Designing a nanobody against a sand fly cystatin

A glutamate on the face of a helix sits at the centre of this site, with more acidic residues and an arginine around it and a leucine- and lysine-bearing strand alongside. The target is a cystatin domain-containing protein from sand flies (Phlebotominae), and the binder is a nanobody. All structures and binding effects here are computed, and none has been measured.

Target sequence: MSSPSAPPSEQGIPGGHKHFQHEADEKFLALIEEQRENINGLVGGKFKLKKIVHVTKQVVSGILYHITAEFEGENQPAKFTFKLIDKPWDQPQERVFEHQRVE

Starting nanobody: QVQLQESGGGLVQAGGSLRLSCTTSGLTSRIPTVSWFRQAPGEEREFVGAIYWYSGDTDYADSVKGRFTISRDNAKNTFYLQMNSLKTEDTAVYYCAASHAFTISRSDEYDYWGQGTQVTVSS

Modelled complex:
Amino acid sequence: MSSPSAPPSEQGIPGGHKHFQHEADEKFLALIEEQRENINGLVGGKFKLKKIVHVTKQVVSGILYHITAEFEGENQPAKFTFKLIDKPWDQPQERVFEHQRVE
Amino acid sequence: QVQLQESGGGLVQAGGSLRLSCTTSGLTSRIPTVSWFRQAPGEEREFVGAIYWYSGDTDYADSVKGRFTISRDNAKNTFYLQMNSLKTEDTAVYYCAASHAFTISRSDEYDYWGQGTQVTVSS
Repeated sequence: MSSPSAPPSEQGIPGGHKHFQHEADEKFLALIEEQRENINGLVGGKFKLKKIVHVTKQVVSGILYHITAEFEGENQPAKFTFKLIDKPWDQPQERVFEHQRVE
Repeated sequence: QVQLQESGGGLVQAGGSLRLSCTTSGLTSRIPTVSWFRQAPGEEREFVGAIYWYSGDTDYADSVKGRFTISRDNAKNTFYLQMNSLKTEDTAVYYCAASHAFTISRSDEYDYWGQGTQVTVSS
């Protein structure tokens, strides 16, 4: 049974992006909370992270999360995608990056 | 069902201290933010401070920063607001609130609220 098309993450780089059930993962939620100022700064600083909509993850040298999230602005909400790299043995200079507004 | 109950309010003289408690029950889900708000008569609810559930990080309104501290006791499912150097303008009903979202400052973004506890600061 072939799908008419696959999501881009299923055809991506080695390791592939897989859906991640983020709502129950306490370590992931703590990481988001710790990175909240960097996340808000990435998307322009006038928006504040409100809700994680969905997450995929990919095992690389660490874990690469591709996150879709809703943000609250002063007068209007916005939705962005961005990436978060988690490497506990290495302190990368930019842990959140590659944002795009999608609503 | 998530339920929140504030306690510890009362009358205190300016310059004094008071500790409020927010006892939680029914928390079986992911509540990323717990916050304190306050409301004086005729005013809108004002953000006081928040604690993020999983990291324990805190944020505070400028008007209380350095005077108020939020903490949690995981064993008792209880959050505290320690209020020091109280001023008469701190007089209000204090509410604890919780949200499934990473919201901190806007009251309309919170899903669960306690009934409130009165704090009165006399000069």

Numbering runs sequentially along each chain and follows no antibody scheme. The central glutamate is the target's Glu33. At the start, the nanobody's CDR2 loop meets it through Tyr52, Tyr54 and Ser55, while Phe102 of CDR3 lies between helix and strand. Every swap is in the nanobody, and each variant is built on and compared with the reference, the best design so far.

What does Y54F+D57R do in CDR2? Result: the variant is predicted to bind worse. In the reference, Tyr54 lies along target Glu26, Leu29, Ala30 and Glu33, and Asp57 forms a salt bridge with target Arg36. The variant has no reliable pose, but putting arginine opposite arginine plausibly replaces attraction with repulsion.

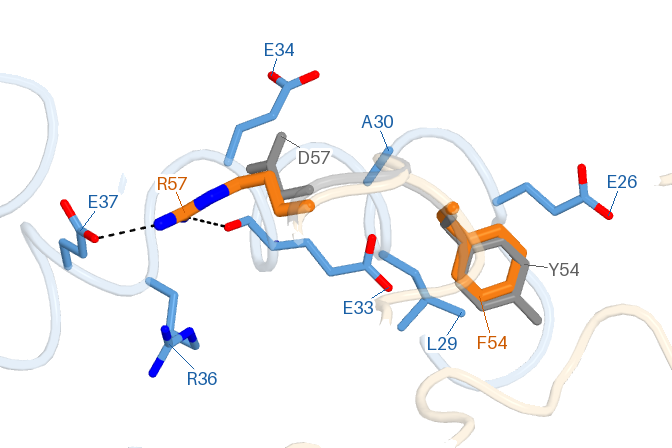
Y54F+D57R near target Glu26, Glu33 and Arg36, with old side chains gray, new ones orange and target residues blue. The close-ups each come from a single predicted structure, whose polar contacts are dashed; the description keeps to bonds found in a majority of the models.

How does Y54L+D57F fare at the same positions? Result: a weaker binder is expected. Leucine offers the helix no flat ring, and phenylalanine cannot form a salt bridge with target Arg36. The pose is uncertain, and either loss could matter.

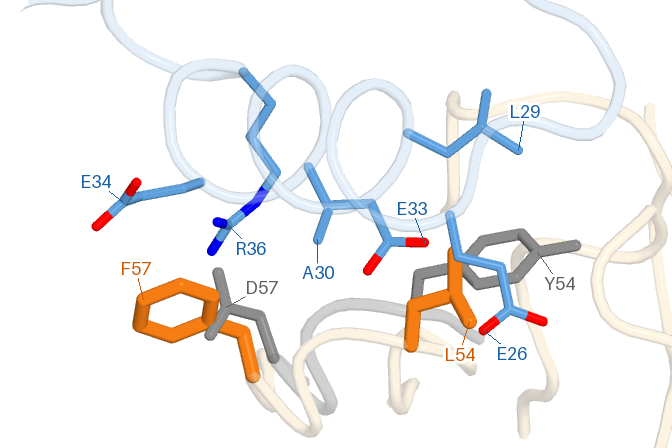
Y54L+D57F near target Leu29, Glu33 and Arg36.

What about P32V+W53R, in CDR1 and CDR2? Result: the pair is predicted to stabilize the complex greatly, and it becomes the reference. Both positions only graze target Glu33, before and after. Elsewhere, binder Asp59 loses its salt bridge to target Arg36 along with its unfavorable closeness to Glu37, and binder Ala101 leaves target Lys50. These contacts do not explain the gain, though a positive charge may suit the acidic helix.

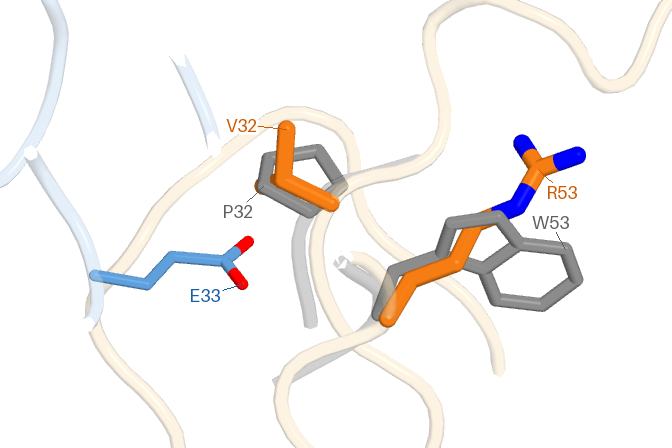
P32V+W53R beside target Glu33.

What follows from Y52D+S55T in CDR2? Result: binding is predicted to be much worse. Binder Tyr52 rests against target Glu33 and Arg36 and hydrogen-bonds to the latter, while Ser55 hydrogen-bonds to Glu33. No dependable pose emerges; aspartate removes the ring and may be repelled by Glu33.

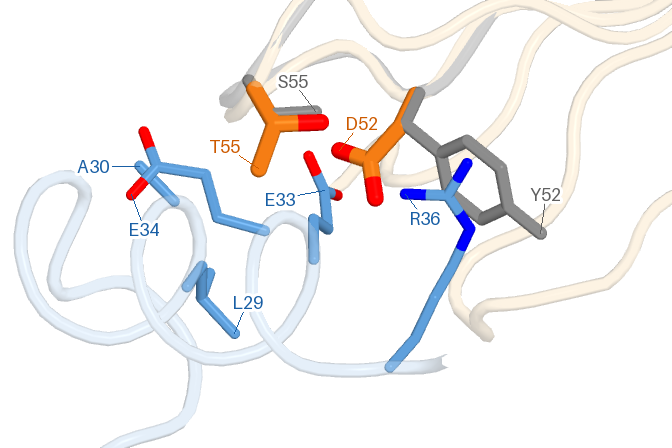
Y52D+S55T laid onto the reference pose, near target Glu33 and Arg36.

What is the effect of S55E+R106Y, in CDR2 and CDR3? Result: these swaps are predicted to be very harmful. A glutamate replaces the serine bonded to target Glu33, and the arginine at the edge of target Glu72 is lost. Both plausibly worsen the charge match, although the variant cannot be placed with confidence.

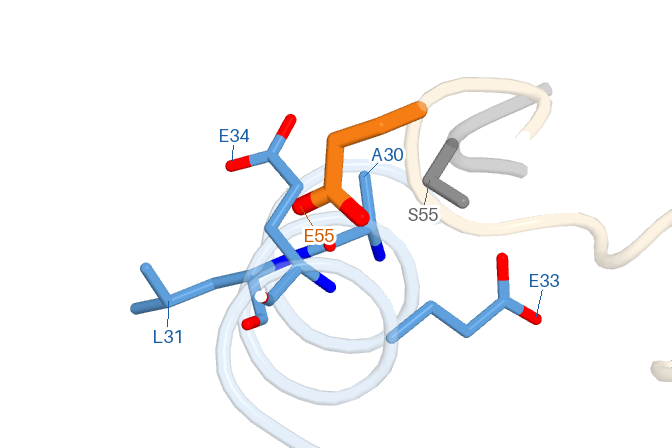
S55E laid onto the reference pose, near target Glu33 and Glu34.

How does Y52E+Y54F compare? Result: a far weaker binder is expected, with no settled pose. Phenylalanine keeps the ring at 54, but glutamate gives up Tyr52's ring and brings a negative charge toward target Glu33, the likelier problem on chemical grounds.

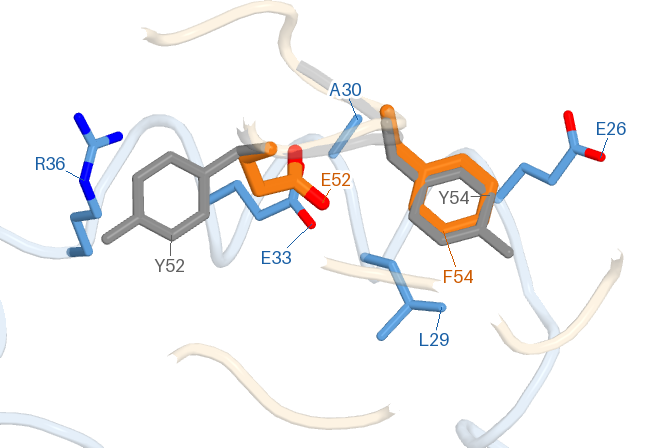
Y52E+Y54F laid onto the reference pose, near target Leu29, Glu33 and Arg36.

What happens with R30K+T103V, in CDR1 and CDR3? Result: the pair is predicted to be deleterious. Binder Arg30 rests on target Glu23, which lysine hardly reaches. Thr103 touches target Lys50 and Glu72, whereas valine keeps only Lys50. Valine has threonine's shape without its hydroxyl, so it may suit these charged neighbors less well.

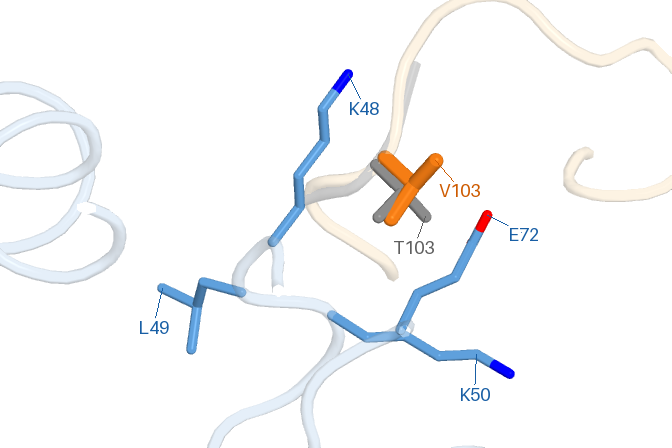
T103V beside target Lys50 and Glu72.

What does R30L+F102M bring? Result: it is predicted to destabilize the complex severely. Binder Phe102 nestles among target Ile32, Glu33, Leu49, Lys50 and Ile52, and its backbone hydrogen-bonds to that of Lys50. Flexible methionine may fill this largely greasy spot poorly, and leucine removes the charge beside target Glu23. No reliable pose is available to check either idea.

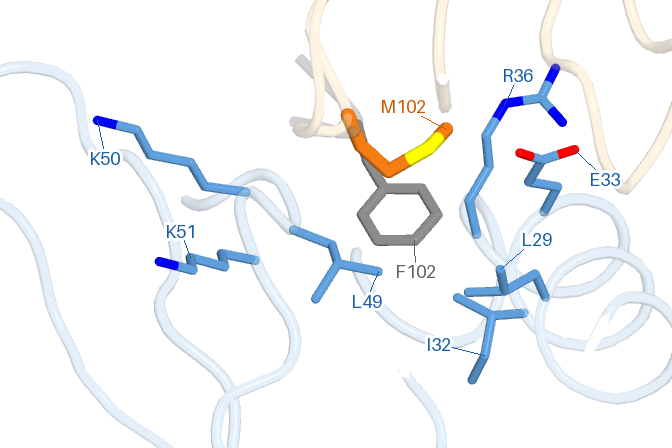
F102M laid onto the reference pose, near target Ile32, Leu49 and Lys50.

And F102Y+R106Y, both in CDR3? Result: this variant is predicted to bind much worse. Tyr102 keeps the backbone bond and still touches target Ile32, Glu33 and Leu49, but no longer packs against Lys50 or Ile52. Tyr106 has no lasting contact where arginine brushed target Glu72. The added hydroxyl at 102 may fit badly, but that swap is not tested alone.

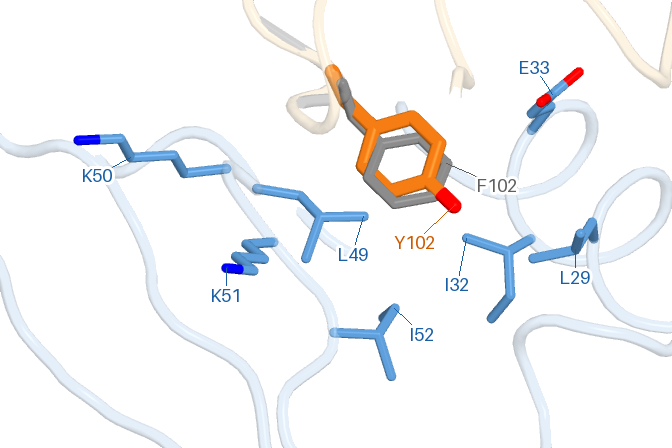
F102Y among target Ile32, Leu49, Lys50 and Ile52.

What comes of Y52K+Y54R? Result: the predicted effect is strongly deleterious, and the pose is uncertain. Both tyrosines that lie on the target helix become flexible, positive side chains. Charge complementarity apparently cannot replace their rings, and Lys52 would also sit near target Arg36.

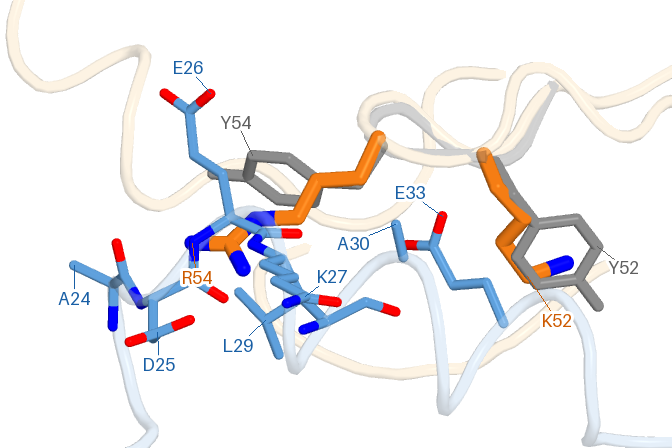
Y52K+Y54R laid onto the reference pose, near target Glu26, Leu29 and Glu33.

How does Y52L+R53W behave? Result: it is expected to be a much weaker binder, without a trustworthy pose. Leucine cannot make Tyr52's hydrogen bond to target Arg36. Restoring the original tryptophan at 53 also removes a positive charge near target Glu33, so the cause is ambiguous.

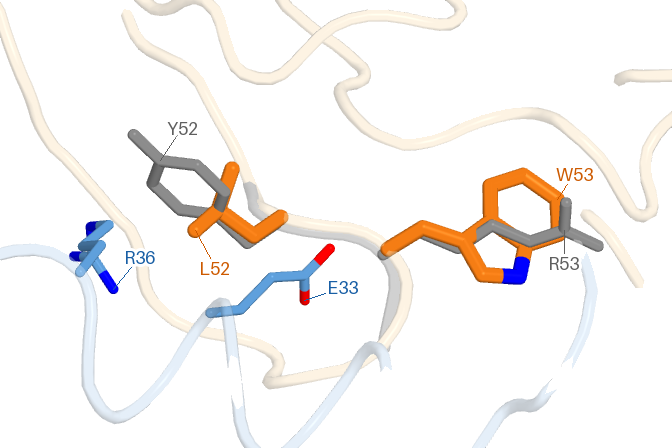
Y52L+R53W laid onto the reference pose, near target Glu33 and Arg36.

What about R106L+E109Q in CDR3? Result: the pair is predicted to be harmful. Gln109 turns a like-charge encounter with target Glu72 into a hydrogen bond, while Leu106 loses arginine's light touch on that residue. Losing the arginine may outweigh the new bond.

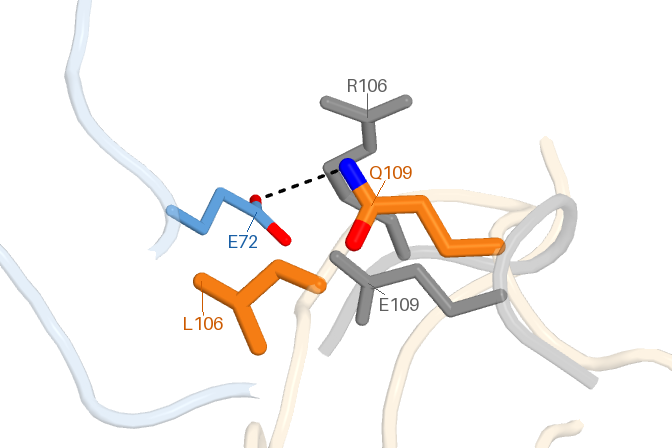
R106L+E109Q beside target Glu72.

What does Y54R+S55G do? Result: a large destabilization is predicted, with no convincing pose. In the reference, both positions hydrogen-bond to target Glu33 through the backbone. Arginine removes the ring lying along the helix, and glycine may loosen the loop that presents those bonds.

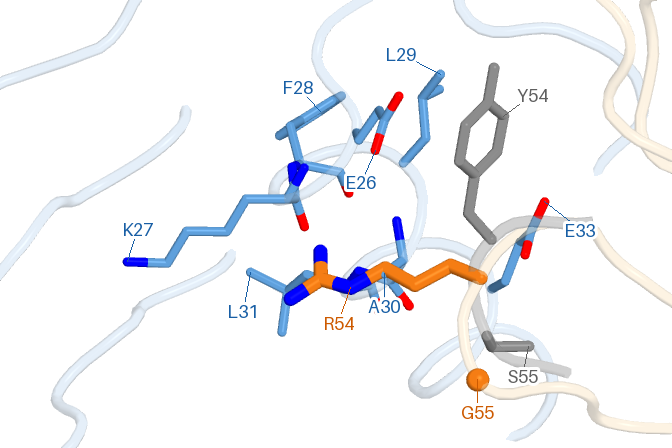
Y54R+S55G laid onto the reference pose, near target Glu26, Ala30 and Glu33.

How does V32K+R53K fare? Result: binding is predicted to be far worse. Both reference residues only skim target Glu33, and the variant's placement is unreliable, so contacts explain little. R53K preserves charge, whereas V32K is the bigger chemical change, putting a long charged chain in place of a compact nonpolar one.

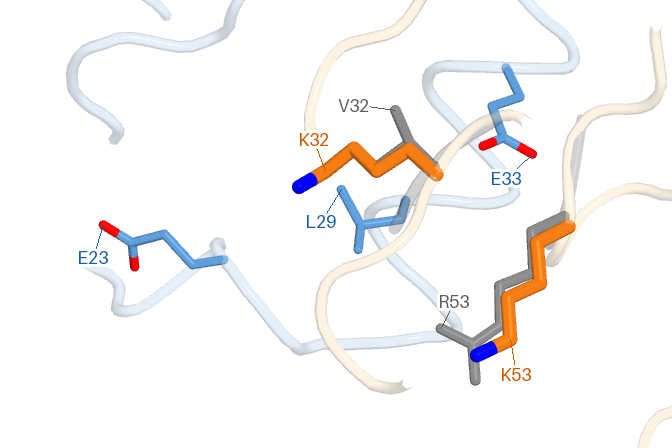
V32K+R53K laid onto the reference pose, near target Leu29 and Glu33.

What is the effect of T103A+R106K? Result: it is predicted to be highly deleterious. Alanine only grazes target Lys50 and loses threonine's contact with Glu72, and Lys106 makes no lasting contact. Together they seem to loosen CDR3's hold on the target strands.

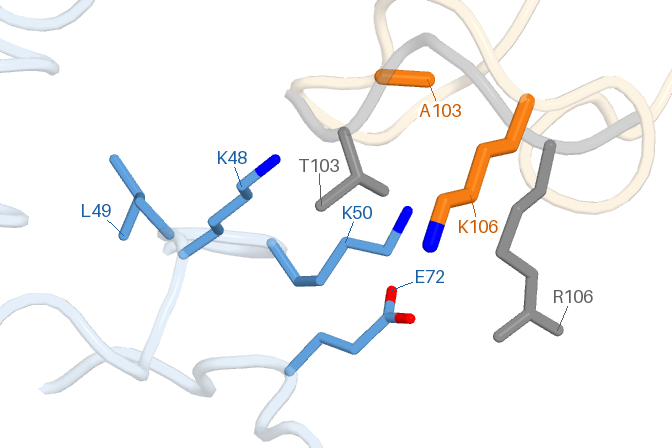
T103A+R106K near target Lys50 and Glu72.

What follows from S99G+E109D in CDR3? Result: the pair is predicted to be beneficial and becomes the reference. Position 99 has no stable target contact either way, and Asp109 stays near the like charge of target Glu72. The contacts leave the gain unexplained; a change in loop shape is one possibility.

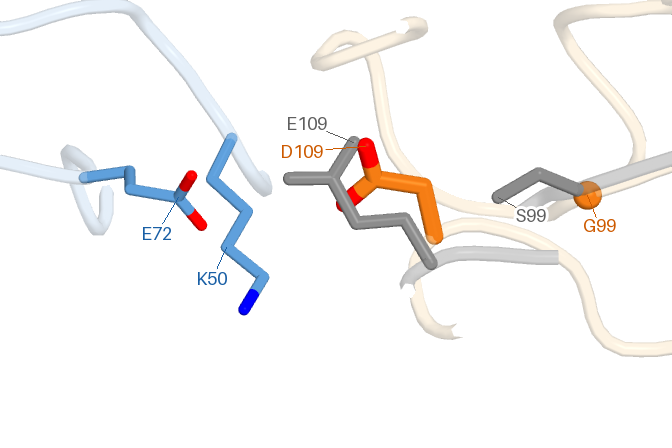
S99G+E109D near target Lys50 and Glu72.

How does R53K+S55V compare? Result: a stronger binder is expected, and it becomes the reference. Lys53 grazes target Glu33 as arginine did. Val55 keeps serine's backbone bond and packing with Glu33 and also reaches Glu34, perhaps thanks to its extra bulk. In CDR1, Ser29 trades a hydrogen bond to the backbone of target Glu23 for one to Glu26, Arg30 gains target Ala24, and Val32 gains target Leu29. Binder Phe102 loses target Ile52. Lysine's apparent tolerance at 53 casts suspicion on V32K in the earlier pair.

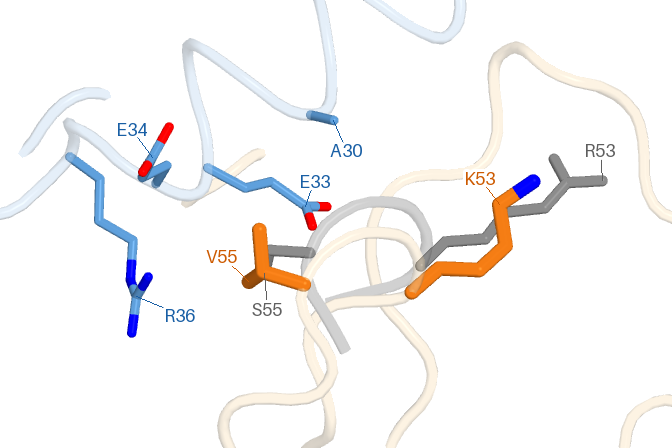
R53K+S55V near target Glu33 and Glu34.

What happens with Y52S+T103N? Result: the variant is predicted to bind much worse and has no secure pose. Serine is probably too short to span target Glu33 and Arg36 as tyrosine does. Asparagine replaces a threonine that now touches target Lys48, Lys50 and Glu72, and may also contribute.

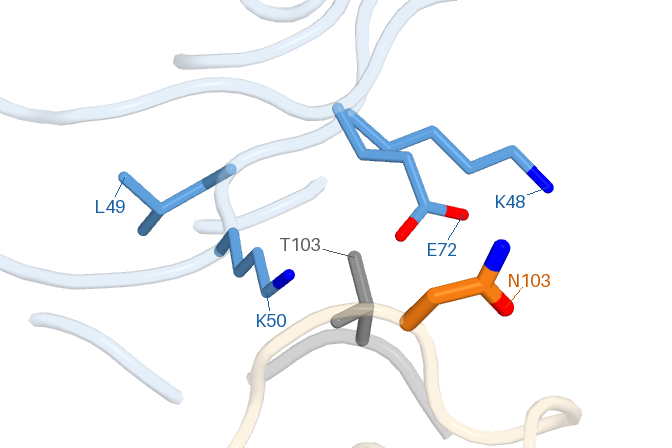
T103N laid onto the reference pose, near target Lys48, Lys50 and Glu72.

The best design carries P32V+W53K+S55V+S99G+E109D relative to the start. It is predicted to bind far better, with a confidently modelled interface.

Final nanobody: QVQLQESGGGLVQAGGSLRLSCTTSGLTSRIVTVSWFRQAPGEEREFVGAIYKYVGDTDYADSVKGRFTISRDNAKNTFYLQMNSLKTEDTAVYYCAAGHAFTISRSDDYDYWGQGTQVTVSS

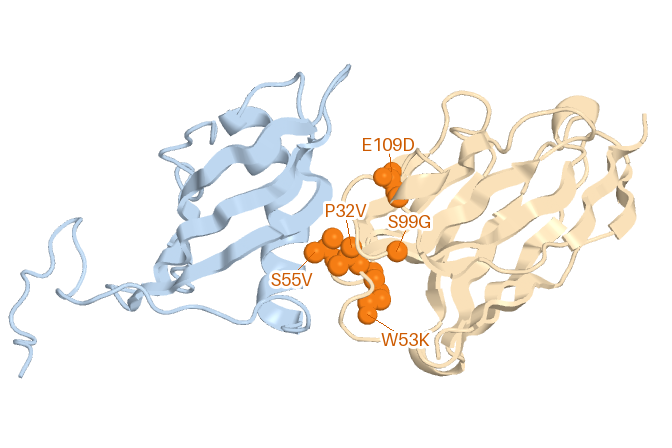
The final complex, with the target pale blue, the binder pale orange and side chains that differ from the start as orange spheres.

The predictions favor a binder that covers the target helix with Tyr52 and Tyr54, hydrogen-bonds to target Glu33 through the backbone at 54 and 55, and meets target Arg36 with Tyr52 and acidic Asp57. They favor Phe102 against target Ile32 and Leu49, with its backbone bonded to Lys50, and small, polar Thr103 beside it. At the edges, they favor Arg30 on target Glu23 and Arg106, which ends up in a salt bridge with target Glu72. Compact valines at 32 and 55, a positive residue at 53, and Gly99 with Asp109 complete the preferred set.

They disfavor replacing the three central aromatics, even with close relatives, placing acids at 52 or 55 beside target Glu33, putting lysine at 32, and giving up Asp57, Thr103 or the arginines at 30 and 106. Because the swaps come in pairs, each single-position preference remains an inference.